# Reading a nanobody interface on a Listeria VRR-NUC protein

The surface this nanobody covers is a stretch of β-strand flanked by two helices and their adjoining loops, with hydrophobic side chains near the middle and charged ones around them. It belongs to the target, a VRR-NUC domain-containing protein from Listeria.

Target sequence: MKENDIENYLIREVKKRKGVCLKWVSPGNSGVPDRIVMNQKADFFIELKKPGEEPSPLQKFWIRKLTDLNKLVFVIDSKEGVDVFIRDVFSR

Starting nanobody: QVQLQESGGGLVQPGGSLRLSCAASGYTFRGPSINWVRQAPGEGREWVSGIRLISGVTYYADSVKGRFTIARDNVKNTLYLLMDSLKSDDTAVYYCASSRTGTPDRGYYVYWGQGTQVTVSS

The predicted pose of the binder on its target:
């Protein structure tokens, strides 16, 4: 399963629930999380990986930094991980 | 800075009970999950239990299901593991750890405690 398949699944599942899932590009800041998901409750930073792959050193730096700033950061490497994330943040 | 400190470990007879605590400073209880992970002598780390911080849903490894209960107190920034019916196989150092992985039992862990020893010995 490719990272793009997981990313496309995340986008669809968020859109189904009237959320926003936008790509995050920060010129000059390599390794920021791939996407920001938003709903009425909060903003969520999403790092997408191939199954079993860990974040790179730069991605780990940003995950740590955002976490230290009390931001919600998720690392997702499977469709199951997307389902768990959706249940966490879109279920009532 | 986020710091995690485990306590409540000790020596206990088989069939006994313990309550582990994990005190946190900072924003440790803000993320996908917080977990108990254990390591027996000469072994790799084994995920034991976790709680999804947004949903409150709890998860348990099969080896501890029915015997262990995970709970949290967000006001006190404290995670608990209530361990009942302890067996010699439960002997390990128990860590609390903050995970960012989307699946409940796989861990990319950002913060770790220093661990508390649990010894189950007849």

All structures and effects on binding here are computed, not measured. Residues are numbered sequentially along each chain, without an antibody numbering scheme.

At the start, the binder's CDR1 loop lies near target N70 and F74, CDR2 faces target R87 and D88, and CDR3 pairs with the strand at target V75 while reaching both helices. This design is the current lead as we begin, and each trial is made from, and compared with, the current lead.

## 1. Position 30

What happens if we change R to G at position 30, in CDR1? The replacement is predicted to weaken binding. R30 hydrogen-bonds to the side chain and backbone of target N70 and rests against target L72. Glycine has no side chain for either job, a likely cause, although the variant cannot be placed reliably on the target.

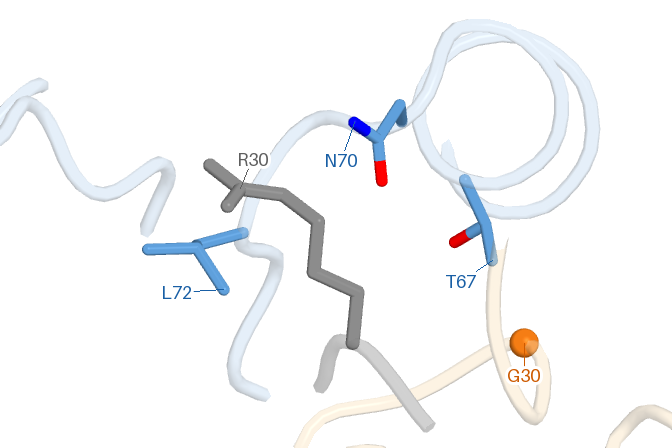
R to G at position 30 is overlaid on the earlier design's pose, with the old side chain gray, the new residue orange, and target T67, N70 and L72 blue. Each close-up shows one of several predicted models, with close polar atoms joined by dashes; the text counts only contacts that most of the models share.

## 2. Positions 32 and 103

How about P to V at position 32, in CDR1, with T to S at position 103, in CDR3? Together they are predicted to impair binding. P32 sits against target V73 and F74, and T103 against target E80. Losing proline's rigidity or threonine's methyl group could matter, but the variant's pose is too uncertain to say.

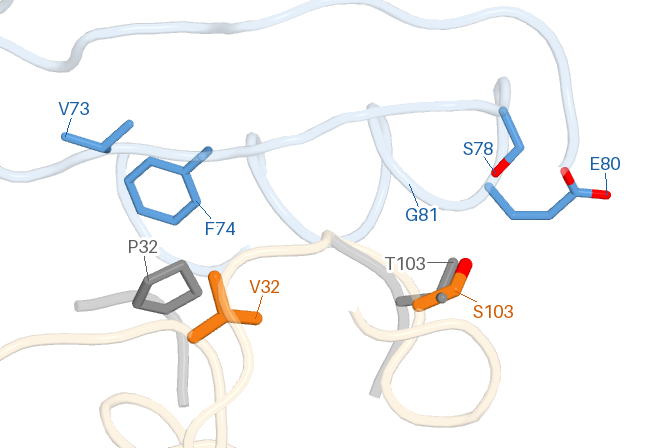
P to V at position 32 and T to S at position 103 appear with target V73, F74 and E80.

## 3. Positions 100 and 108

Within CDR3, what follows from R to K at position 100 and Y to N at position 108? This pair is predicted to weaken binding greatly. R100 touches target T67 and V73, while the Y108 ring lies across target P55, K60 and I63. No dependable pose emerges, but the smaller side chains plausibly cover less of this surface.

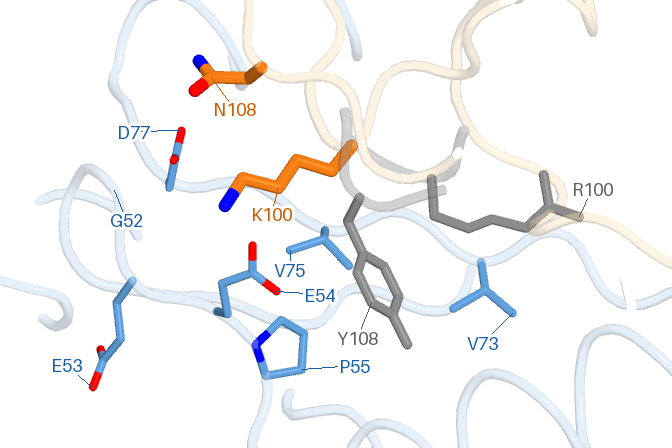
R to K at position 100 and Y to N at position 108 are shown with target P55, V73 and V75.

## 4. Position 102

What does one methyl group do, as in G to A at position 102 of CDR3? It is predicted to improve binding, and the variant becomes the current lead. G102 makes a backbone hydrogen bond with target V75, whereas A102 is seen here against target V84. The added hydrophobic contact seems to outweigh losses elsewhere, including the hydrogen bond from binder Y59 to target R87.

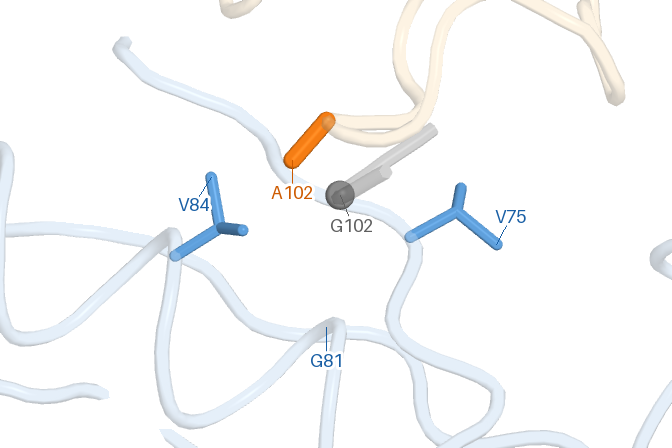
G to A at position 102 is drawn beside target V75, G81 and V84.

## 5. Positions 54 and 55

How does CDR2 respond to I to Y at position 54 and S to Y at position 55? The two rings are predicted to impair binding severely. In the current lead, I54 touches target F74 and D88, and S55 hydrogen-bonds to that aspartate. Crowding is a reasonable guess, with no trustworthy pose to confirm it.

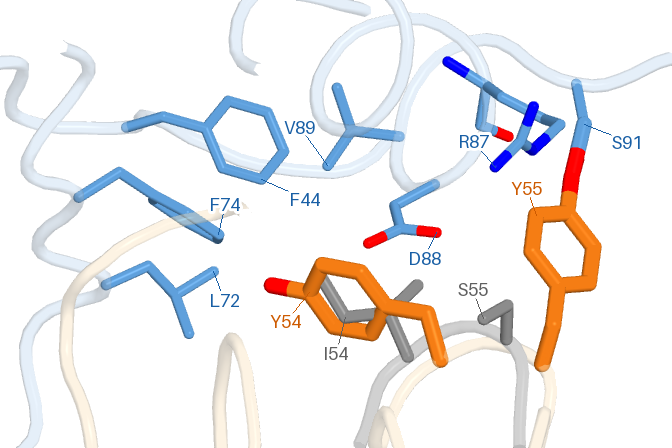
I to Y at position 54 and S to Y at position 55 appear with target F74, R87 and D88.

## 6. Positions 100 and 105

What would you expect from R to F at position 100 with D to R at position 105, both in CDR3? The combination is predicted to strengthen binding greatly, and both replacements carry forward.

F100 keeps arginine's contacts with target I63 and V73 and its backbone bond to target V75, and adds packing against target T67. A ring probably suits this largely nonpolar patch better than a charge. Where D105 has no steady partner, R105 forms a salt bridge with target E80. Binder T103 also gains hydrogen bonds to target D77 and S78. Neither replacement can claim the gain alone.

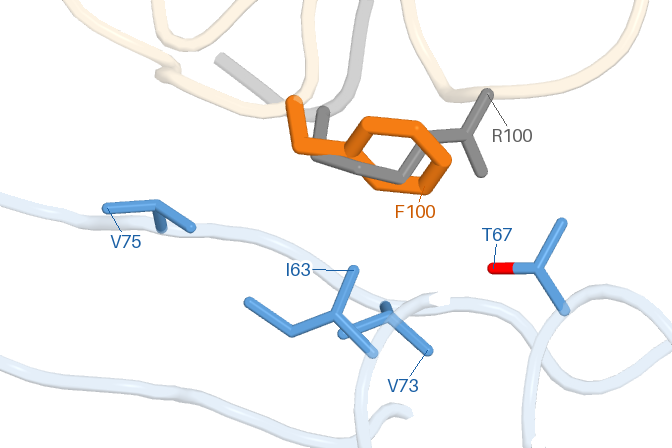
R to F at position 100 is shown among target I63, T67, V73 and V75.

## 7. Position 100

And if we change F to L at position 100? Leucine is predicted to weaken binding. It preserves the contacts with target I63, V73 and V75 but no longer reaches T67, and binder Y108 loses contact with target I63. The patch apparently rewards a broad ring beyond hydrophobicity alone.

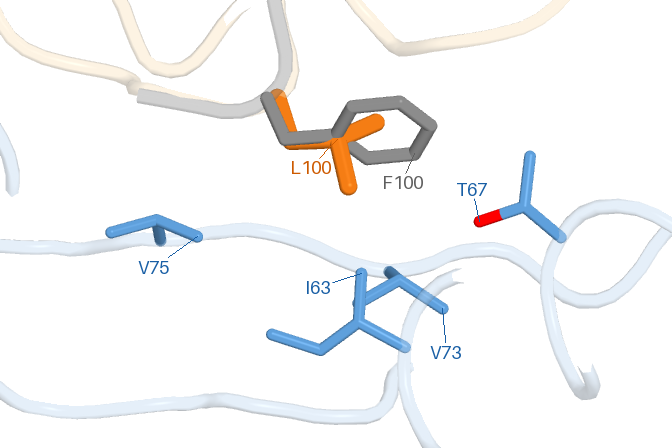
F to L at position 100 is drawn with target I63, T67, V73 and V75.

## 8. Position 52

Back in CDR2, what comes of R to N at position 52? It is predicted to impair binding sharply. R52 lies against target V84 and forms a salt bridge with target D88, while the short, neutral asparagine only grazes them. Binder T103 also loses its hydrogen bonds to target D77 and S78. Reach and charge probably both count.

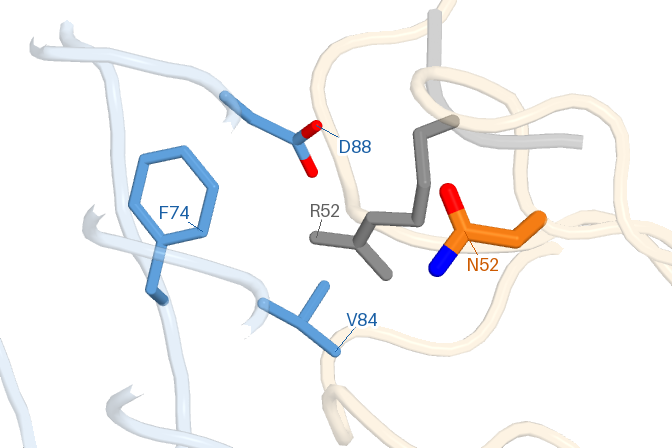
R to N at position 52 appears beside target F74, V84 and D88.

## 9. Positions 52 and 100

Where do two small polar residues take us, with R to S at position 52 and F to N at position 100? They are predicted to weaken binding greatly. S52 hydrogen-bonds to target D88, and N100 to target T67 and the V73 backbone. These bonds appear to be poor compensation for a salt bridge and the ring's packing, perhaps because polar groups must shed water to form them.

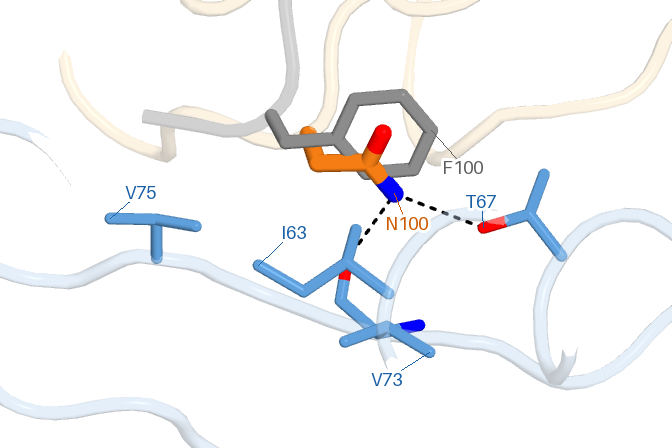
F to N at position 100 is shown with target I63, T67, V73 and V75.

## 10. Positions 103 and 105

What about T to S at position 103 with R to P at position 105, in CDR3? This variant is predicted to impair binding. S103 keeps the hydrogen bond to target S78 but trades target D77 for the G81 backbone. Proline gives up the salt bridge with target E80 and constrains the loop. Either replacement could be responsible.

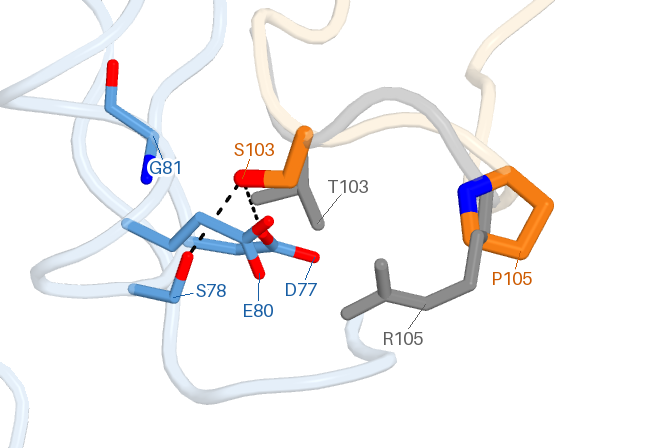
T to S at position 103 and R to P at position 105 appear with target D77, S78, E80 and G81.

## 11. Positions 105 and 110

How does CDR3 fare with R to Y at position 105 and V to D at position 110? The pair is predicted to improve binding, so both join the current lead. Y105 holds target E80 by a hydrogen bond in place of the salt bridge. V110 only brushes target R64, whereas D110 forms a salt bridge with it. That charge pairing is an attractive explanation, though it is not tested alone.

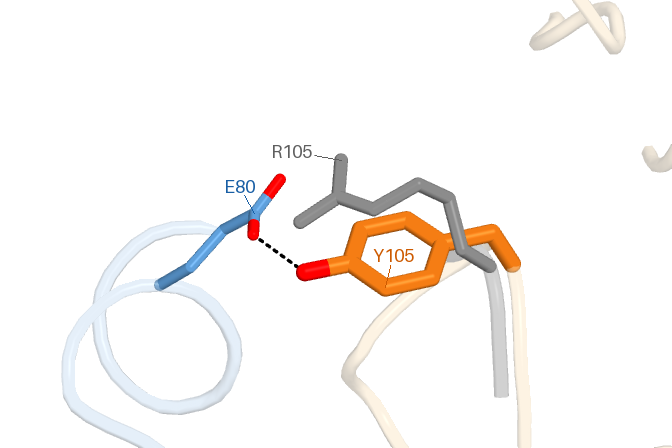
R to Y at position 105 is drawn beside target E80.

## 12. Position 52

What if the side chain goes altogether, with R to G at position 52? Removing it is predicted to weaken binding. G52 has no lasting target contact, so the packing on target V84 and the salt bridge to target D88 disappear. The contacts do not explain why the penalty is smaller than asparagine's, which is judged against an earlier lead.

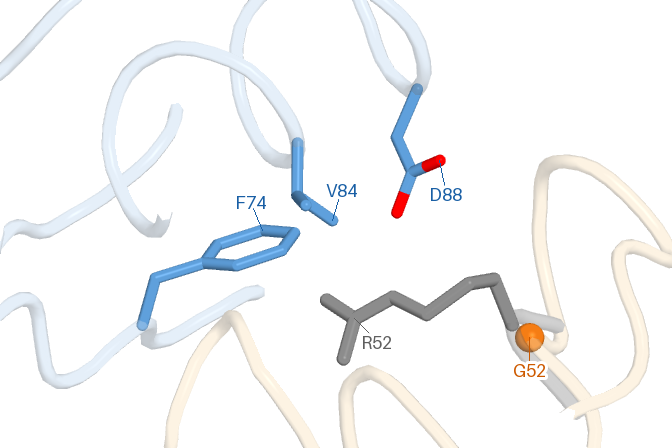
R to G at position 52 is shown with target F74, V84 and D88.

## 13. Positions 104 and 106

Which way do P to W at position 104 and R to N at position 106 move things? These CDR3 replacements are predicted to impair binding. Tryptophan touches target V84 just as proline does, but N106 loses arginine's salt bridge with target D77 and its contact with target G52. The missing bridge may be the cost, as may the loss of proline's stiffness.

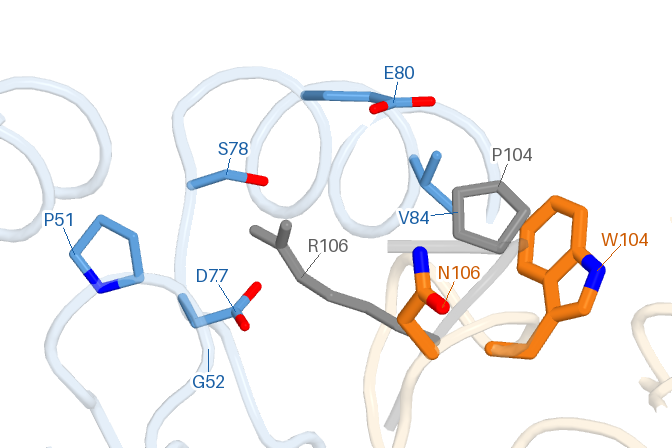
P to W at position 104 and R to N at position 106 appear with target G52, D77 and V84.

## 14. Positions 55 and 106

What results from S to E at position 55, in CDR2, with R to K at position 106, in CDR3? The combination is predicted to weaken binding substantially. Serine's hydrogen bond to target D88 gives way to a carboxylate beside that aspartate, where repulsion is likely. K106 keeps the positive charge yet hardly reaches target D77, so both sites may contribute.

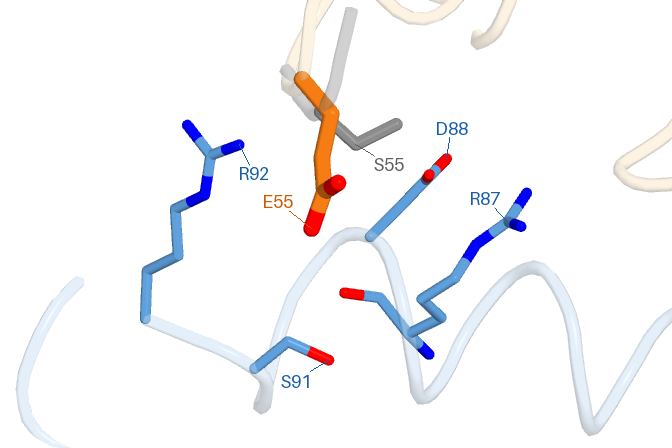
S to E at position 55 is drawn near target R87 and D88.

## 15. Positions 32 and 52

How would you rank P to N at position 32, in CDR1, with R to F at position 52, in CDR2? Together they are predicted to impair binding severely. N32 stays against target F74 and adds a hydrogen bond to the target V73 backbone. F52 still touches target V84 and D88 but cannot form a salt bridge, which suggests that bulk is insufficient, although position 32 may share the blame.

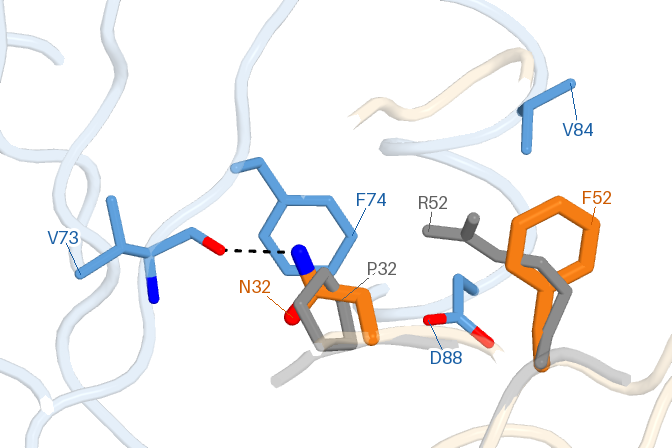
P to N at position 32 and R to F at position 52 are shown with target V73, F74, V84 and D88.

## 16. Position 101

What is the effect of T to K at position 101, in CDR3? Lysine is predicted to weaken binding greatly. T101 only skims target V75 and D77, and K101 gains a salt bridge with the latter. However, binder T103 loses its hydrogen bonds to target D77 and S78, and binder A102 leaves target V84. The new bridge seems to come at the neighbours' expense.

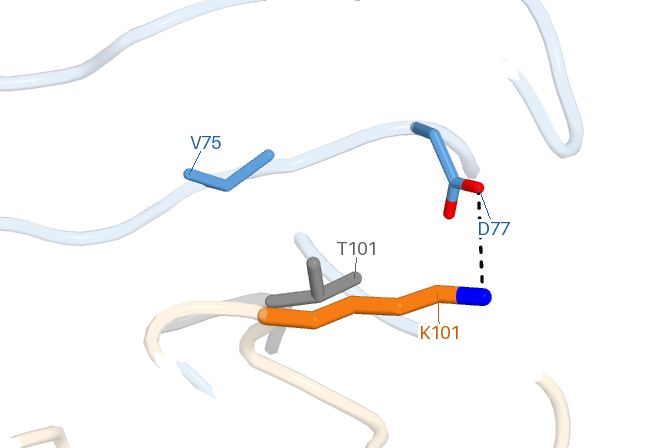
T to K at position 101 appears beside target V75 and D77.

## 17. Positions 52 and 106

What happens with R to K at position 52 and R to H at position 106? Replacing these CDR2 and CDR3 arginines is predicted to impair binding. K52 still touches target D88, and H106 hydrogen-bonds to target D77, but both salt bridges are gone. Arginine's length and broad charged tip may fit these aspartates especially well.

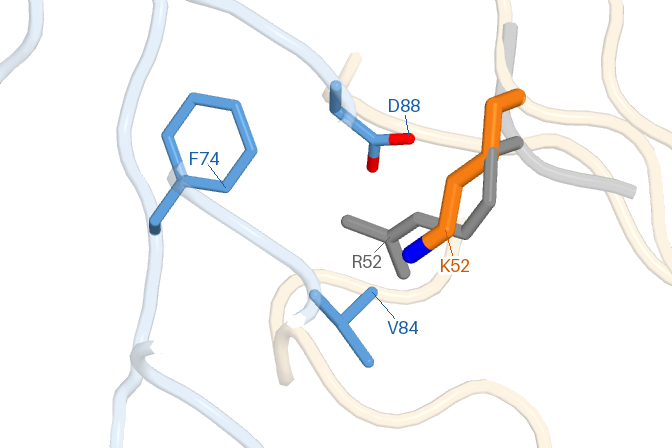
R to K at position 52 is drawn with target F74, V84 and D88.

## 18. Position 59

And Y to P at position 59, in CDR2? Proline is predicted to weaken binding. Tyrosine's hydrogen bond to target R87 vanishes, and P59 finds no stable partner. Binder A102 and T103 also lose hydrogen bonds to the target, so the disturbance may extend into CDR3.

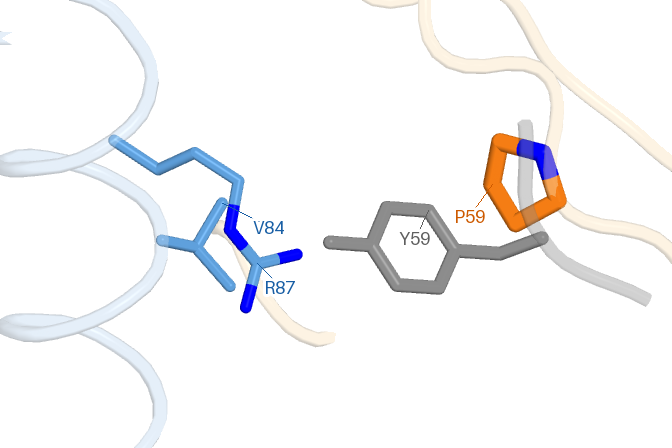
Y to P at position 59 is shown with target V84 and R87.

## 19. Position 101

What does T to Q at position 101, in CDR3, bring? This replacement is predicted to impair binding. Glutamine settles against target V75, which threonine scarcely meets, but binder A102 loses target V84, Y108 loses target I63, and Y59 loses target R87. As with lysine, a longer side chain appears to unsettle other contacts.

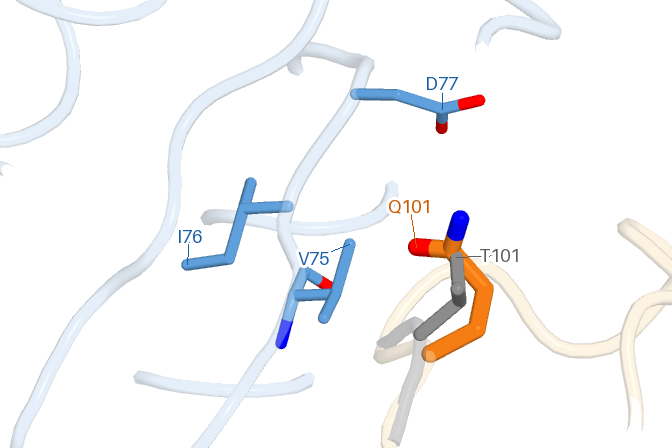
T to Q at position 101 appears with target V75, I76 and D77.

## What this target wants from a binder

The best design overall comes from trial 11 and is predicted to bind far more strongly than the start. It carries R to F at position 100, G to A at position 102, D to Y at position 105 and V to D at position 110.

Final nanobody: QVQLQESGGGLVQPGGSLRLSCAASGYTFRGPSINWVRQAPGEGREWVSGIRLISGVTYYADSVKGRFTIARDNVKNTLYLLMDSLKSDDTAVYYCASSFTATPYRGYYDYWGQGTQVTVSS

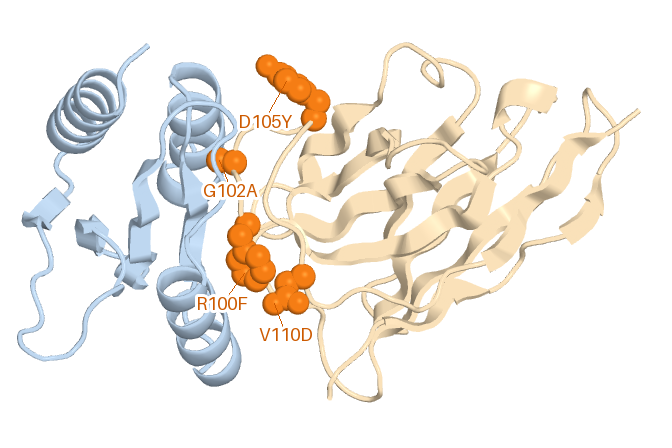
The whole final complex shows the target in pale blue and the binder in pale orange, with side chains that differ from the start as orange spheres.

At the centre, the predictions favor a CDR3 whose backbone pairs with target V75, with an aromatic ring at position 100 against target I63 and T67 and an alanine at 102 against target V84. Between them, a compact threonine at 101 fares better than either longer residue tried.

Around this core, they favor partners for the target's charged and polar groups. Single replacements support binder R52 for target D88, R30 for target N70 and Y59 for target R87. Evidence from paired replacements is less direct, but points to R106 and T103 at target D77, a small S55 at target D88, Y105 at target E80, D110 at target R64, and the packing of binder P32 and Y108.

The predictions argue against giving up the arginines that face aspartates, putting an acid beside target D88, loading binder positions 54 and 55 with rings, or shrinking the ring at 100. They also disfavor gaining a contact at one position while its neighbours lose theirs.